The target was ribonuclease P protein component 2, a subunit of the enzyme that removes the 5′ leader from precursor tRNAs. The site occupied by the nanobody (VHH) binder spanned helices, strands and loops, and combined exposed tryptophans with several basic side chains.

The target sequence was: MKRKIRRERQRYILFKIIRDTSSSFSKNEFLNILWKTIWTYYGMKTANKIGLWLIDFNLEKNYGIIRCTHQTKEVMISALSLIRSIDKRRIIFSPIKTSGTIKKLKELIFKNKIKE

The starting nanobody sequence was: QVQLQESGGGLVQAGGSLRLSCAASGRFFFFFSRGWYRQAPGKEREFVATIDFGGKQDYADSVKGRFTISRDNAKNTVYLQMNSLKPEDTAVYYCAATNQADADELRLPEGFDYWGQGTQVTVSS

Modelled complex:
């Protein structure tokens, strides 16, 4: 059942990617394991509410920004944290910061880019 | 690697109907959102309809009530039933897929990672 409802409040999650420099994977591989994790641990009803959108995915600098609905923020944080590998490649996704705006997260990335 | 192939296009008189199909192959996953877009000569590709993995549908105002999108997950196929066709519906129709699920982003062609080759639909007066 769906009423005509405007877009729900969004949350952005900045996460760090921790991996061996020789390990690489695609955006599609990341999204597939993330969706699988959400569905496996939280079920299809929760997965349908997530509103998942990958804003930025940067393997050179080992970070990403992902968007979800406000009500599913903790589900997304937990799902990222539950991933330990992609196809036997050990890879960790570490949530760093959440924000209601992408601007604040991009400012944080910009500061760290200077130190790198 | 995901490959999409449209079929079902053709020539039809105004008021007629067509059903388009888009079969997916390759490393396709259940969570893909699917869409249909169209492009008339000299124009930009425009949104027609989308369906997410949970079955939620969205339509452009110009086709609402006349077109219906549906999906068959067992066959990895999405359909566009086009009724009450008008000459302005003439275009190449493309199917698209992405492993993301935000309804507002799915109205934009930039939100999709995979595209089919297109199928011509021509509606005569």
């Amino acid at each position: 059942m769906k009423r005509k409802i405007r877009r729900e409040r969004q949350r952005y999650i900045l996460f760090k990617i921790i991996r061996d420099t020789s390990s690489s994977f695609s955006k599609n591989e990341f999204l597939n394991i993330l969706w699988k994790t959400i569905w496996t641990y939280y079920g299809m009803k929760t997965a349908n509410k997530i509103g998942l959108w990958l804003i930025d995915f940067n393997l050179e600098k080992n970070y990403g920004i992902i968007r979800c609905t406000h009500q599913t923020k903790e589900v997304m944080i937990s799902a990222l944290s539950l991933i330990r590998s992609i196809d036997k490649r050990r890879i960790i996704f570490s949530p760093i910061k959440t924000s209601g705006t992408i601007k604040k997260l991009k400012e944080l990335i910009f500061k760290n880019k200077i130190k790198e | 690697q995901v490959q999409l192939q449209e079929s079902g296009g053709g020539l039809v008189q105004a008021g007629g109907s067509l059903r388009l199909s888009c079969a997916a192959s390759g490393r396709f996953f259940f969570f893909f959102s699917r869409g249909w877009y169209r492009q008339a000569p000299g124009k930009e590709r425009e949104f027609v309809a989308t369906i997410d993995f949970g079955g939620k549908q969205d339509y452009a105002d110009s086709v609402k009530g006349r077109f219906t999108i549906s999906r068959d997950n067992a066959k990895n196929t999405v359909y566009l039933q086009m009724n009450s066709l008008k000459p302005e519906d003439t275009a190449v129709y493309y199917c698209a897929a992405t492993n993301q699920a935000d309804a507002d982003e799915l109205r934009l062609p930039e939100g999709f990672d995979y595209w089919g080759q297109g199928t011509q639909v021509t509606v005569s007066s």

Every structure and every effect on binding described here was predicted by computation, and none was measured. Residues are numbered sequentially along each chain, without an antibody numbering scheme.

In the starting model, binder F29, F30 and F31 in CDR1 and F53 in CDR2 lay against a helical surface formed by target N32, W35, W39 and A47. CDR3 gathered around target W53, while the backbone of binder A101 hydrogen-bonded to that of target L52. Salt bridges joined binder D102 and E105 to target R67, binder D104 to target R7, binder D113 to target K27, and binder R27 to target E29. Each step was made from, and compared with, the best design so far, termed the reference.

The first step, N99→V in CDR3, was predicted to be neutral. The asparagine had hydrogen-bonded to target N28 and N32. Valine, which has no polar side-chain group, rested against N28 instead, and kept both the contact with target L31 and the backbone hydrogen bond to target W35. Binder Y114 gained a hydrogen bond to target N28, which may have helped to offset the loss. The starting design remained the reference.

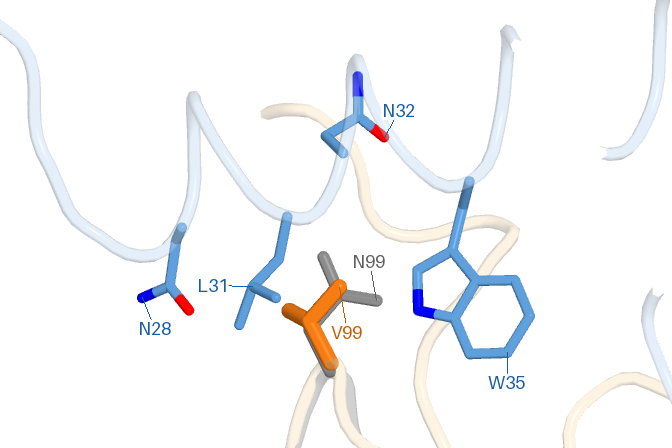
Binder N99→V beside target N28, L31, N32 and W35, with the old side chain in gray, the new one in orange and target residues in blue. The close-ups each come from a single predicted structure, whose polar contacts are dashed; the description keeps to bonds found in a majority of the models.

At the neighbouring position, Q100→H underperformed in silico and was set aside. Glutamine had lain against target L31 and W53 and hydrogen-bonded to the backbone of target L54. The histidine variant could not be placed reliably on the target, so its contacts were unknown. A rigid ring may have been less able than an amide to meet the backbone of that strand.

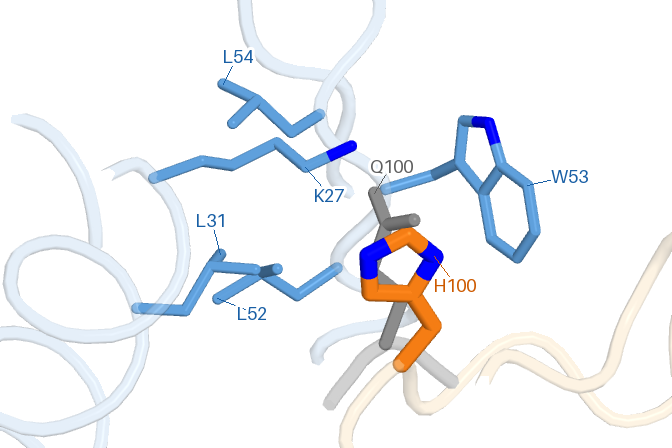
Binder Q100→H with target K27, L31, L52, W53 and L54.

K56→R in CDR2 ranked higher and became the reference. Lysine had made no consistent contact with the target, whereas arginine just reached target N48. Its broad guanidinium group can interact favorably with an amide, but so marginal a contact did little to explain the gain, particularly as binder F30 lost its contact with target W39.

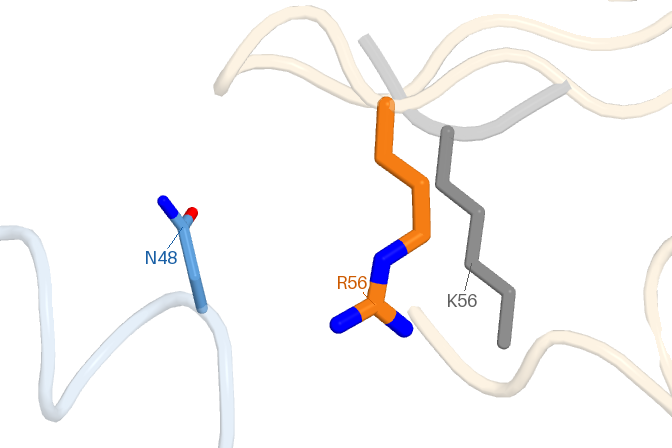
Binder K56→R near target N48.

The next step combined R27→Y and F31→V in CDR1, and was predicted to be strongly deleterious. In the reference, binder R27 formed a backbone hydrogen bond to target N28 and a salt bridge with target D87, while binder F31 lay against target W35 and K36. No dependable model of the variant complex emerged. Losing either the charge or the large aromatic surface could have been responsible, and neither mutation was kept.

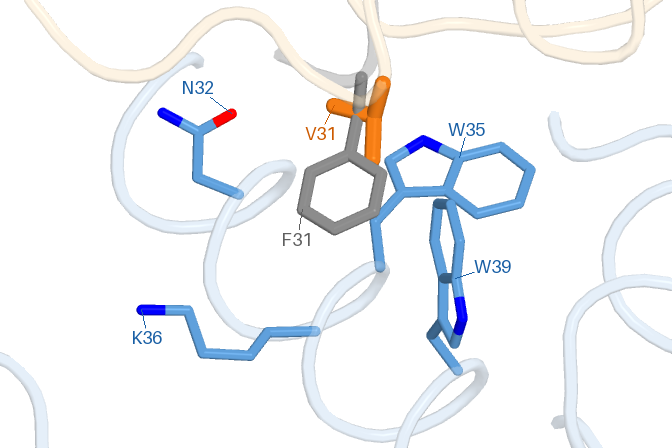
Binder F31→V with target N32, W35, K36 and W39.

With F32→M, also in CDR1, the design ranked level with the reference, which was retained. The phenylalanine ring had rested on target N28, and methionine only grazed that residue. This contact therefore seemed to contribute little, at least when another sizeable hydrophobic side chain filled the position.

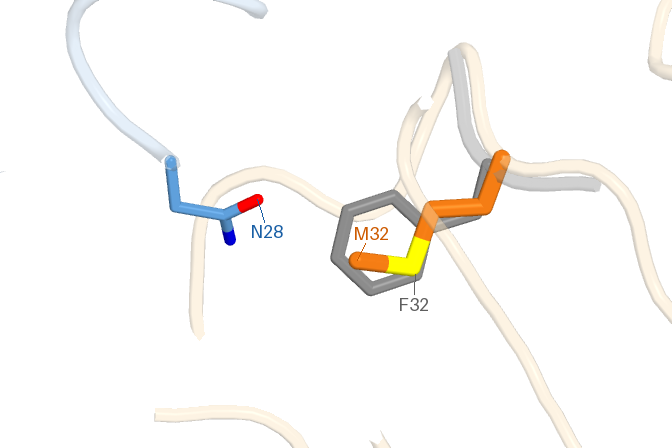
Binder F32→M beside target N28.

In CDR3, D102→S ranked lower and was not adopted. Aspartate had formed salt bridges with target R6 and R67 and touched target W53, whereas serine made no lasting contact. Nearby, binder D104 lost its salt bridge with target R6, and binder E105 and L106 lost their packing against target R67 and W53, respectively. The carboxylate thus appeared both to complement the basic patch and to hold the adjoining stretch of loop in place.

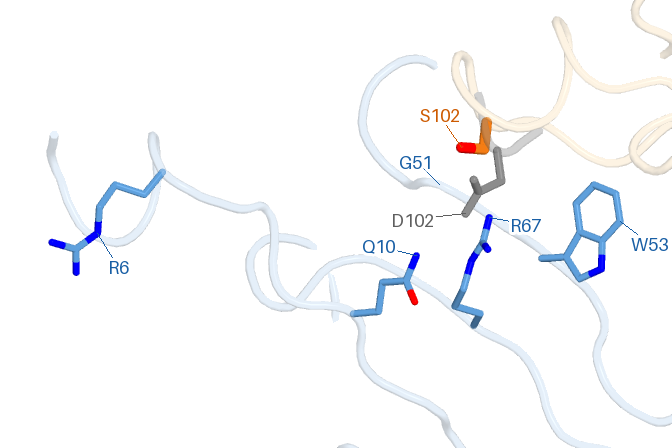
Binder D102→S with target R6, Q10, G51, W53 and R67.

Together, F32→V in CDR1 and N99→T in CDR3 underperformed by a wide margin in silico and were discarded. Binder F32 had contacted target N28, and binder N99 had hydrogen-bonded to both the side chain and the backbone of that residue, besides contacting target L31 and W35. The variant's position on the target was too uncertain to interpret. Both replacements are β-branched and might have distorted their loops. Since valine had been tolerated at position 99, suspicion fell more on F32→V or on the combination, although neither mutation was tested alone.

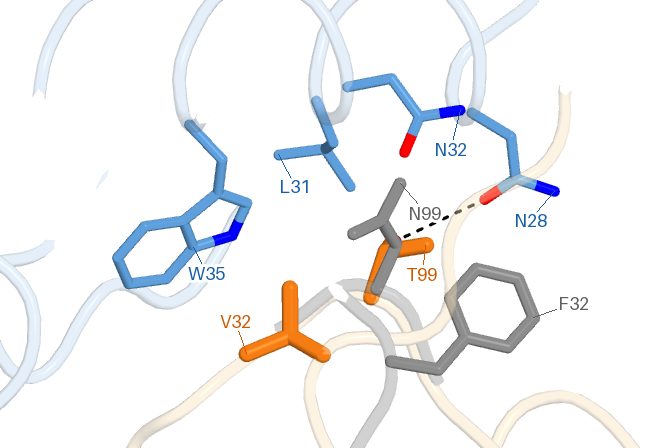
Binder N99→T and F32→V with target N28, L31, N32 and W35.

N99→L was predicted to be beneficial and was carried forward alongside K56→R. Leucine exchanged the asparagine's hydrogen bonds to target N28 for packing against it, while preserving the contact with target L31 and the backbone hydrogen bond to target W35. Binder F30 regained target W39, and binder Q100 lost contact with target L31. Valine had touched the same residues from position 99 without benefit, so hydrophobicity alone seemed insufficient. Leucine's longer reach may have fitted the helix surface more closely.

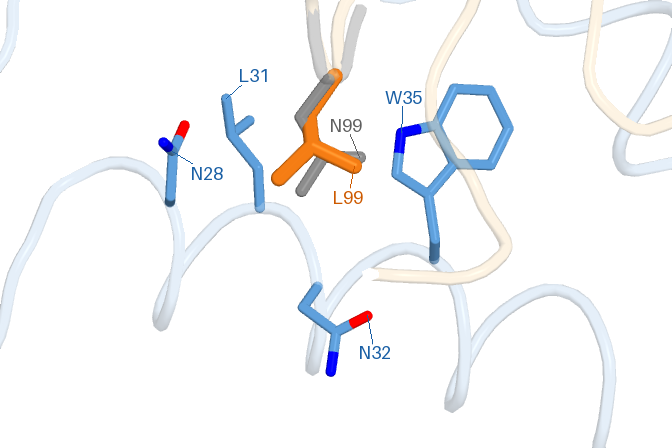
Binder N99→L among target N28, L31, N32 and W35.

The CDR3 pair D104→E and G111→N ranked below this reference and was dropped. Binder D104 had only brushed target I5 and R6, and the longer glutamate settled against R6. Likewise, asparagine at binder position 111 lay against target W53, which glycine had scarcely reached. These closer contacts did not account for the result. Glycine may have allowed a favorable loop conformation, but the effects of the two mutations could not be separated.

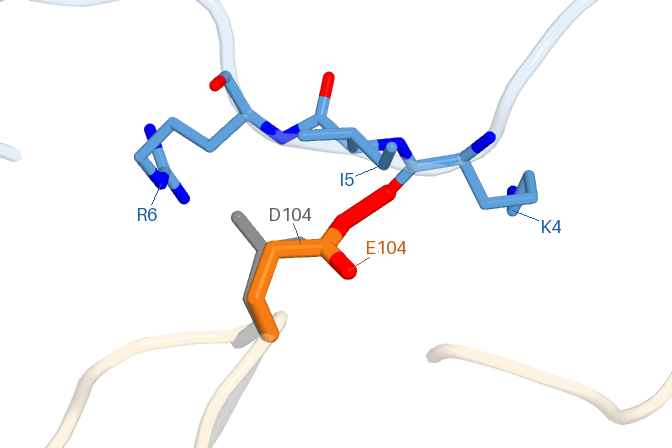
Binder D104→E with target K4, I5 and R6.

For F53→M in CDR2, the predicted effect was neutral, and the reference was unchanged. Phenylalanine had contacted target W35 and A47. Methionine kept W35 and reached target W39 in place of A47, while binder L99 gained packing against target W35. A flexible hydrophobic side chain apparently served this surface about as well as an aromatic ring.

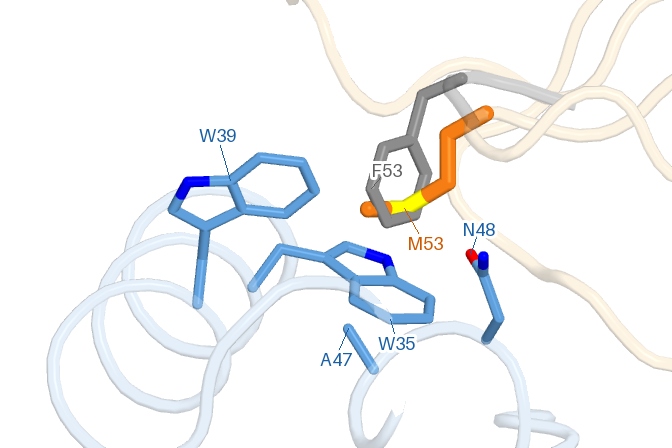
Binder F53→M with target W35, W39, A47 and N48.

A step pairing Q100→V with E105→W in CDR3 ranked far lower and was not retained. Both original residues had lain against target W53. Binder Q100 had also hydrogen-bonded to the backbone of target L54, and binder E105 had formed salt bridges with target R6 and R67. The prediction gave no trustworthy arrangement for the variant. Valine cannot supply a side-chain hydrogen bond, and tryptophan replaces a charge with considerable bulk, so either could have disrupted the interface.

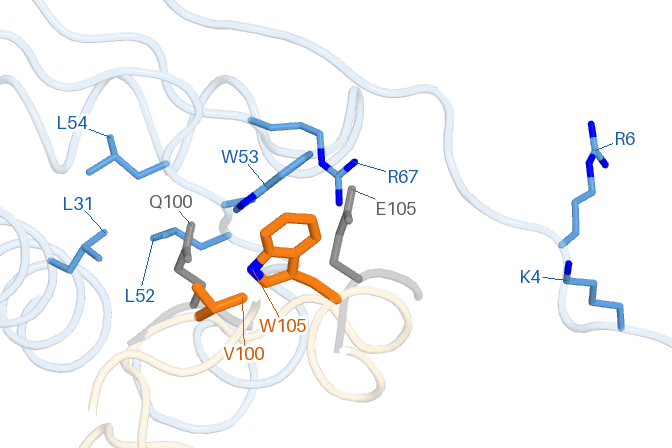
Binder E105→W and Q100→V with target K4, R6, L31, L52, W53, L54 and R67.

Q100→N performed on a par with the reference in silico, and glutamine was kept. Although shorter by a methylene group, asparagine preserved both the contact with target W53 and the hydrogen bond to the backbone of target L54. Set beside the histidine result, this suggested that the amide mattered more than the exact length of the side chain.

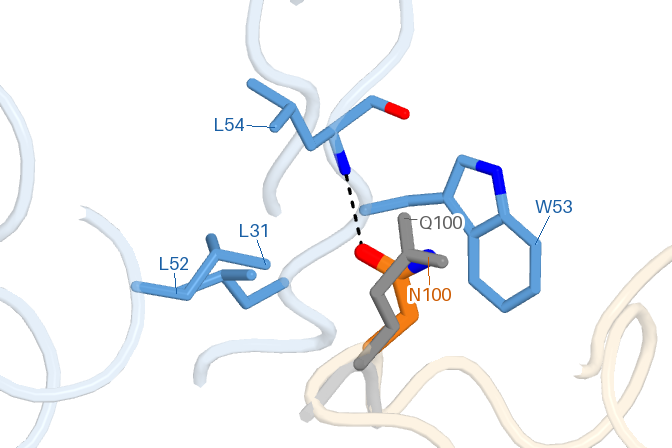
Binder Q100→N with target L31, L52, W53 and L54.

The CDR2 mutations D52→F and Q57→T jointly outperformed the reference in silico, and both were carried forward. Neither position made a persistent contact with the target before or after the change, so the contacts offered no explanation. An indirect effect on the shape of CDR2 was possible, but could not be assigned to either mutation.

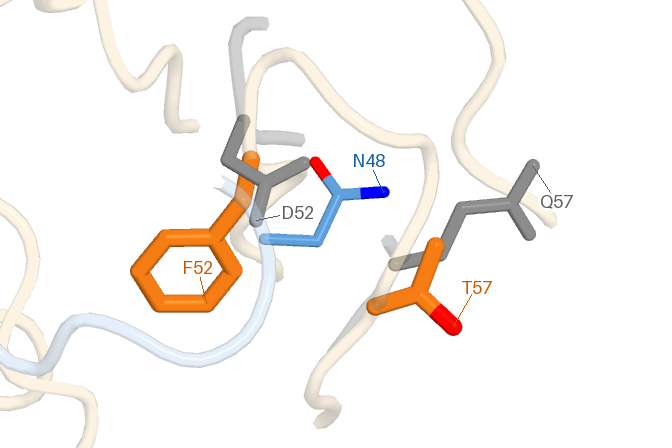
Binder D52→F and Q57→T, shown with target N48.

Combining F31→M in CDR1 with E105→R in CDR3 was predicted to be highly deleterious, and the reference stood. Methionine maintained the phenylalanine's contacts with target W35 and K36 but lost target W39. Arginine still lay against target W53, but put a positive charge close to target R67, where glutamate had formed a salt bridge. New packing of binder L99 against target W35 did not compensate. Charge repulsion was a plausible cause, although the missing aromatic ring may also have contributed.

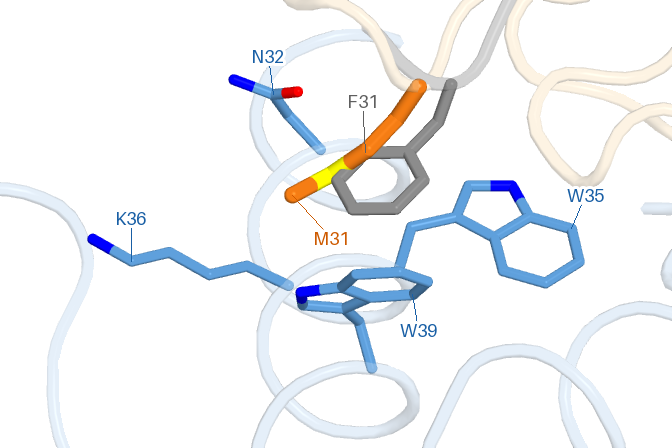
Binder F31→M with target N32, W35, K36 and W39.

When D104→I and E105→M were introduced together in CDR3, the design ranked about the same as the reference and did not replace it. Binder D104 had touched target R7, whereas isoleucine lay against target K4 and R6. Methionine retained the contact with target W53 but gave up the salt bridge with target R67. Meanwhile, binder F52 came into contact with target W35, A47 and N48. The negative charge at position 105 therefore seemed dispensable here, perhaps because added packing balanced its loss.

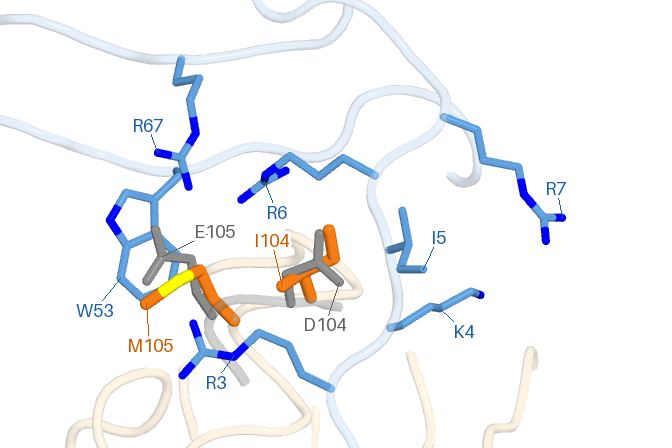
Binder D104→I and E105→M with target R3, K4, I5, R6, R7, W53 and R67.

The best design overall carried D52→F, K56→R, Q57→T and N99→L. It ranked far higher than the starting nanobody, and its interface was predicted with confidence.

Its sequence was: QVQLQESGGGLVQAGGSLRLSCAASGRFFFFFSRGWYRQAPGKEREFVATIFFGGRTDYADSVKGRFTISRDNAKNTVYLQMNSLKPEDTAVYYCAATLQADADELRLPEGFDYWGQGTQVTVSS

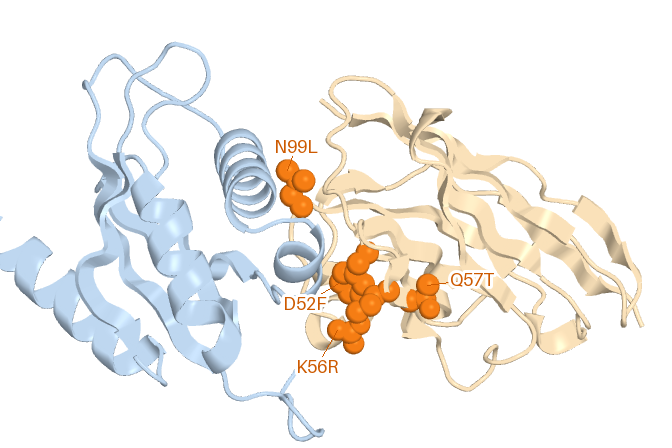
The whole final complex, with the target in pale blue, the binder in pale orange and the side chains that differ from the start as orange spheres.

Taken together, the predictions favored a binder whose CDR3 carried much of the interface, from the helix bearing target N28 and L31 to the strand residues W53 and R67. Leucine was preferred to asparagine or valine at binder position 99. An amide at position 100, either glutamine or asparagine, met the backbone of target L54, and binder A101, which was never varied, paired with the backbone of target L52. Aspartate at binder position 102 gave the clearest case for a negative charge facing target R67. Position 105 accepted glutamate or, alongside D104→I, methionine, each lying against target W53.

Over target W35 and its neighbours, the predictions favored hydrophobic cover from phenylalanine at binder position 31 and phenylalanine or methionine at position 53. They also preferred binder R56 and the F52 and T57 pair, although none of these held a steady contact in the final model. They disfavored histidine at binder position 100 and serine at 102. On the less specific evidence of paired mutations, they also argued against smaller side chains at 31, arginine or tryptophan at 105, F32→V with N99→T, and D104→E with G111→N.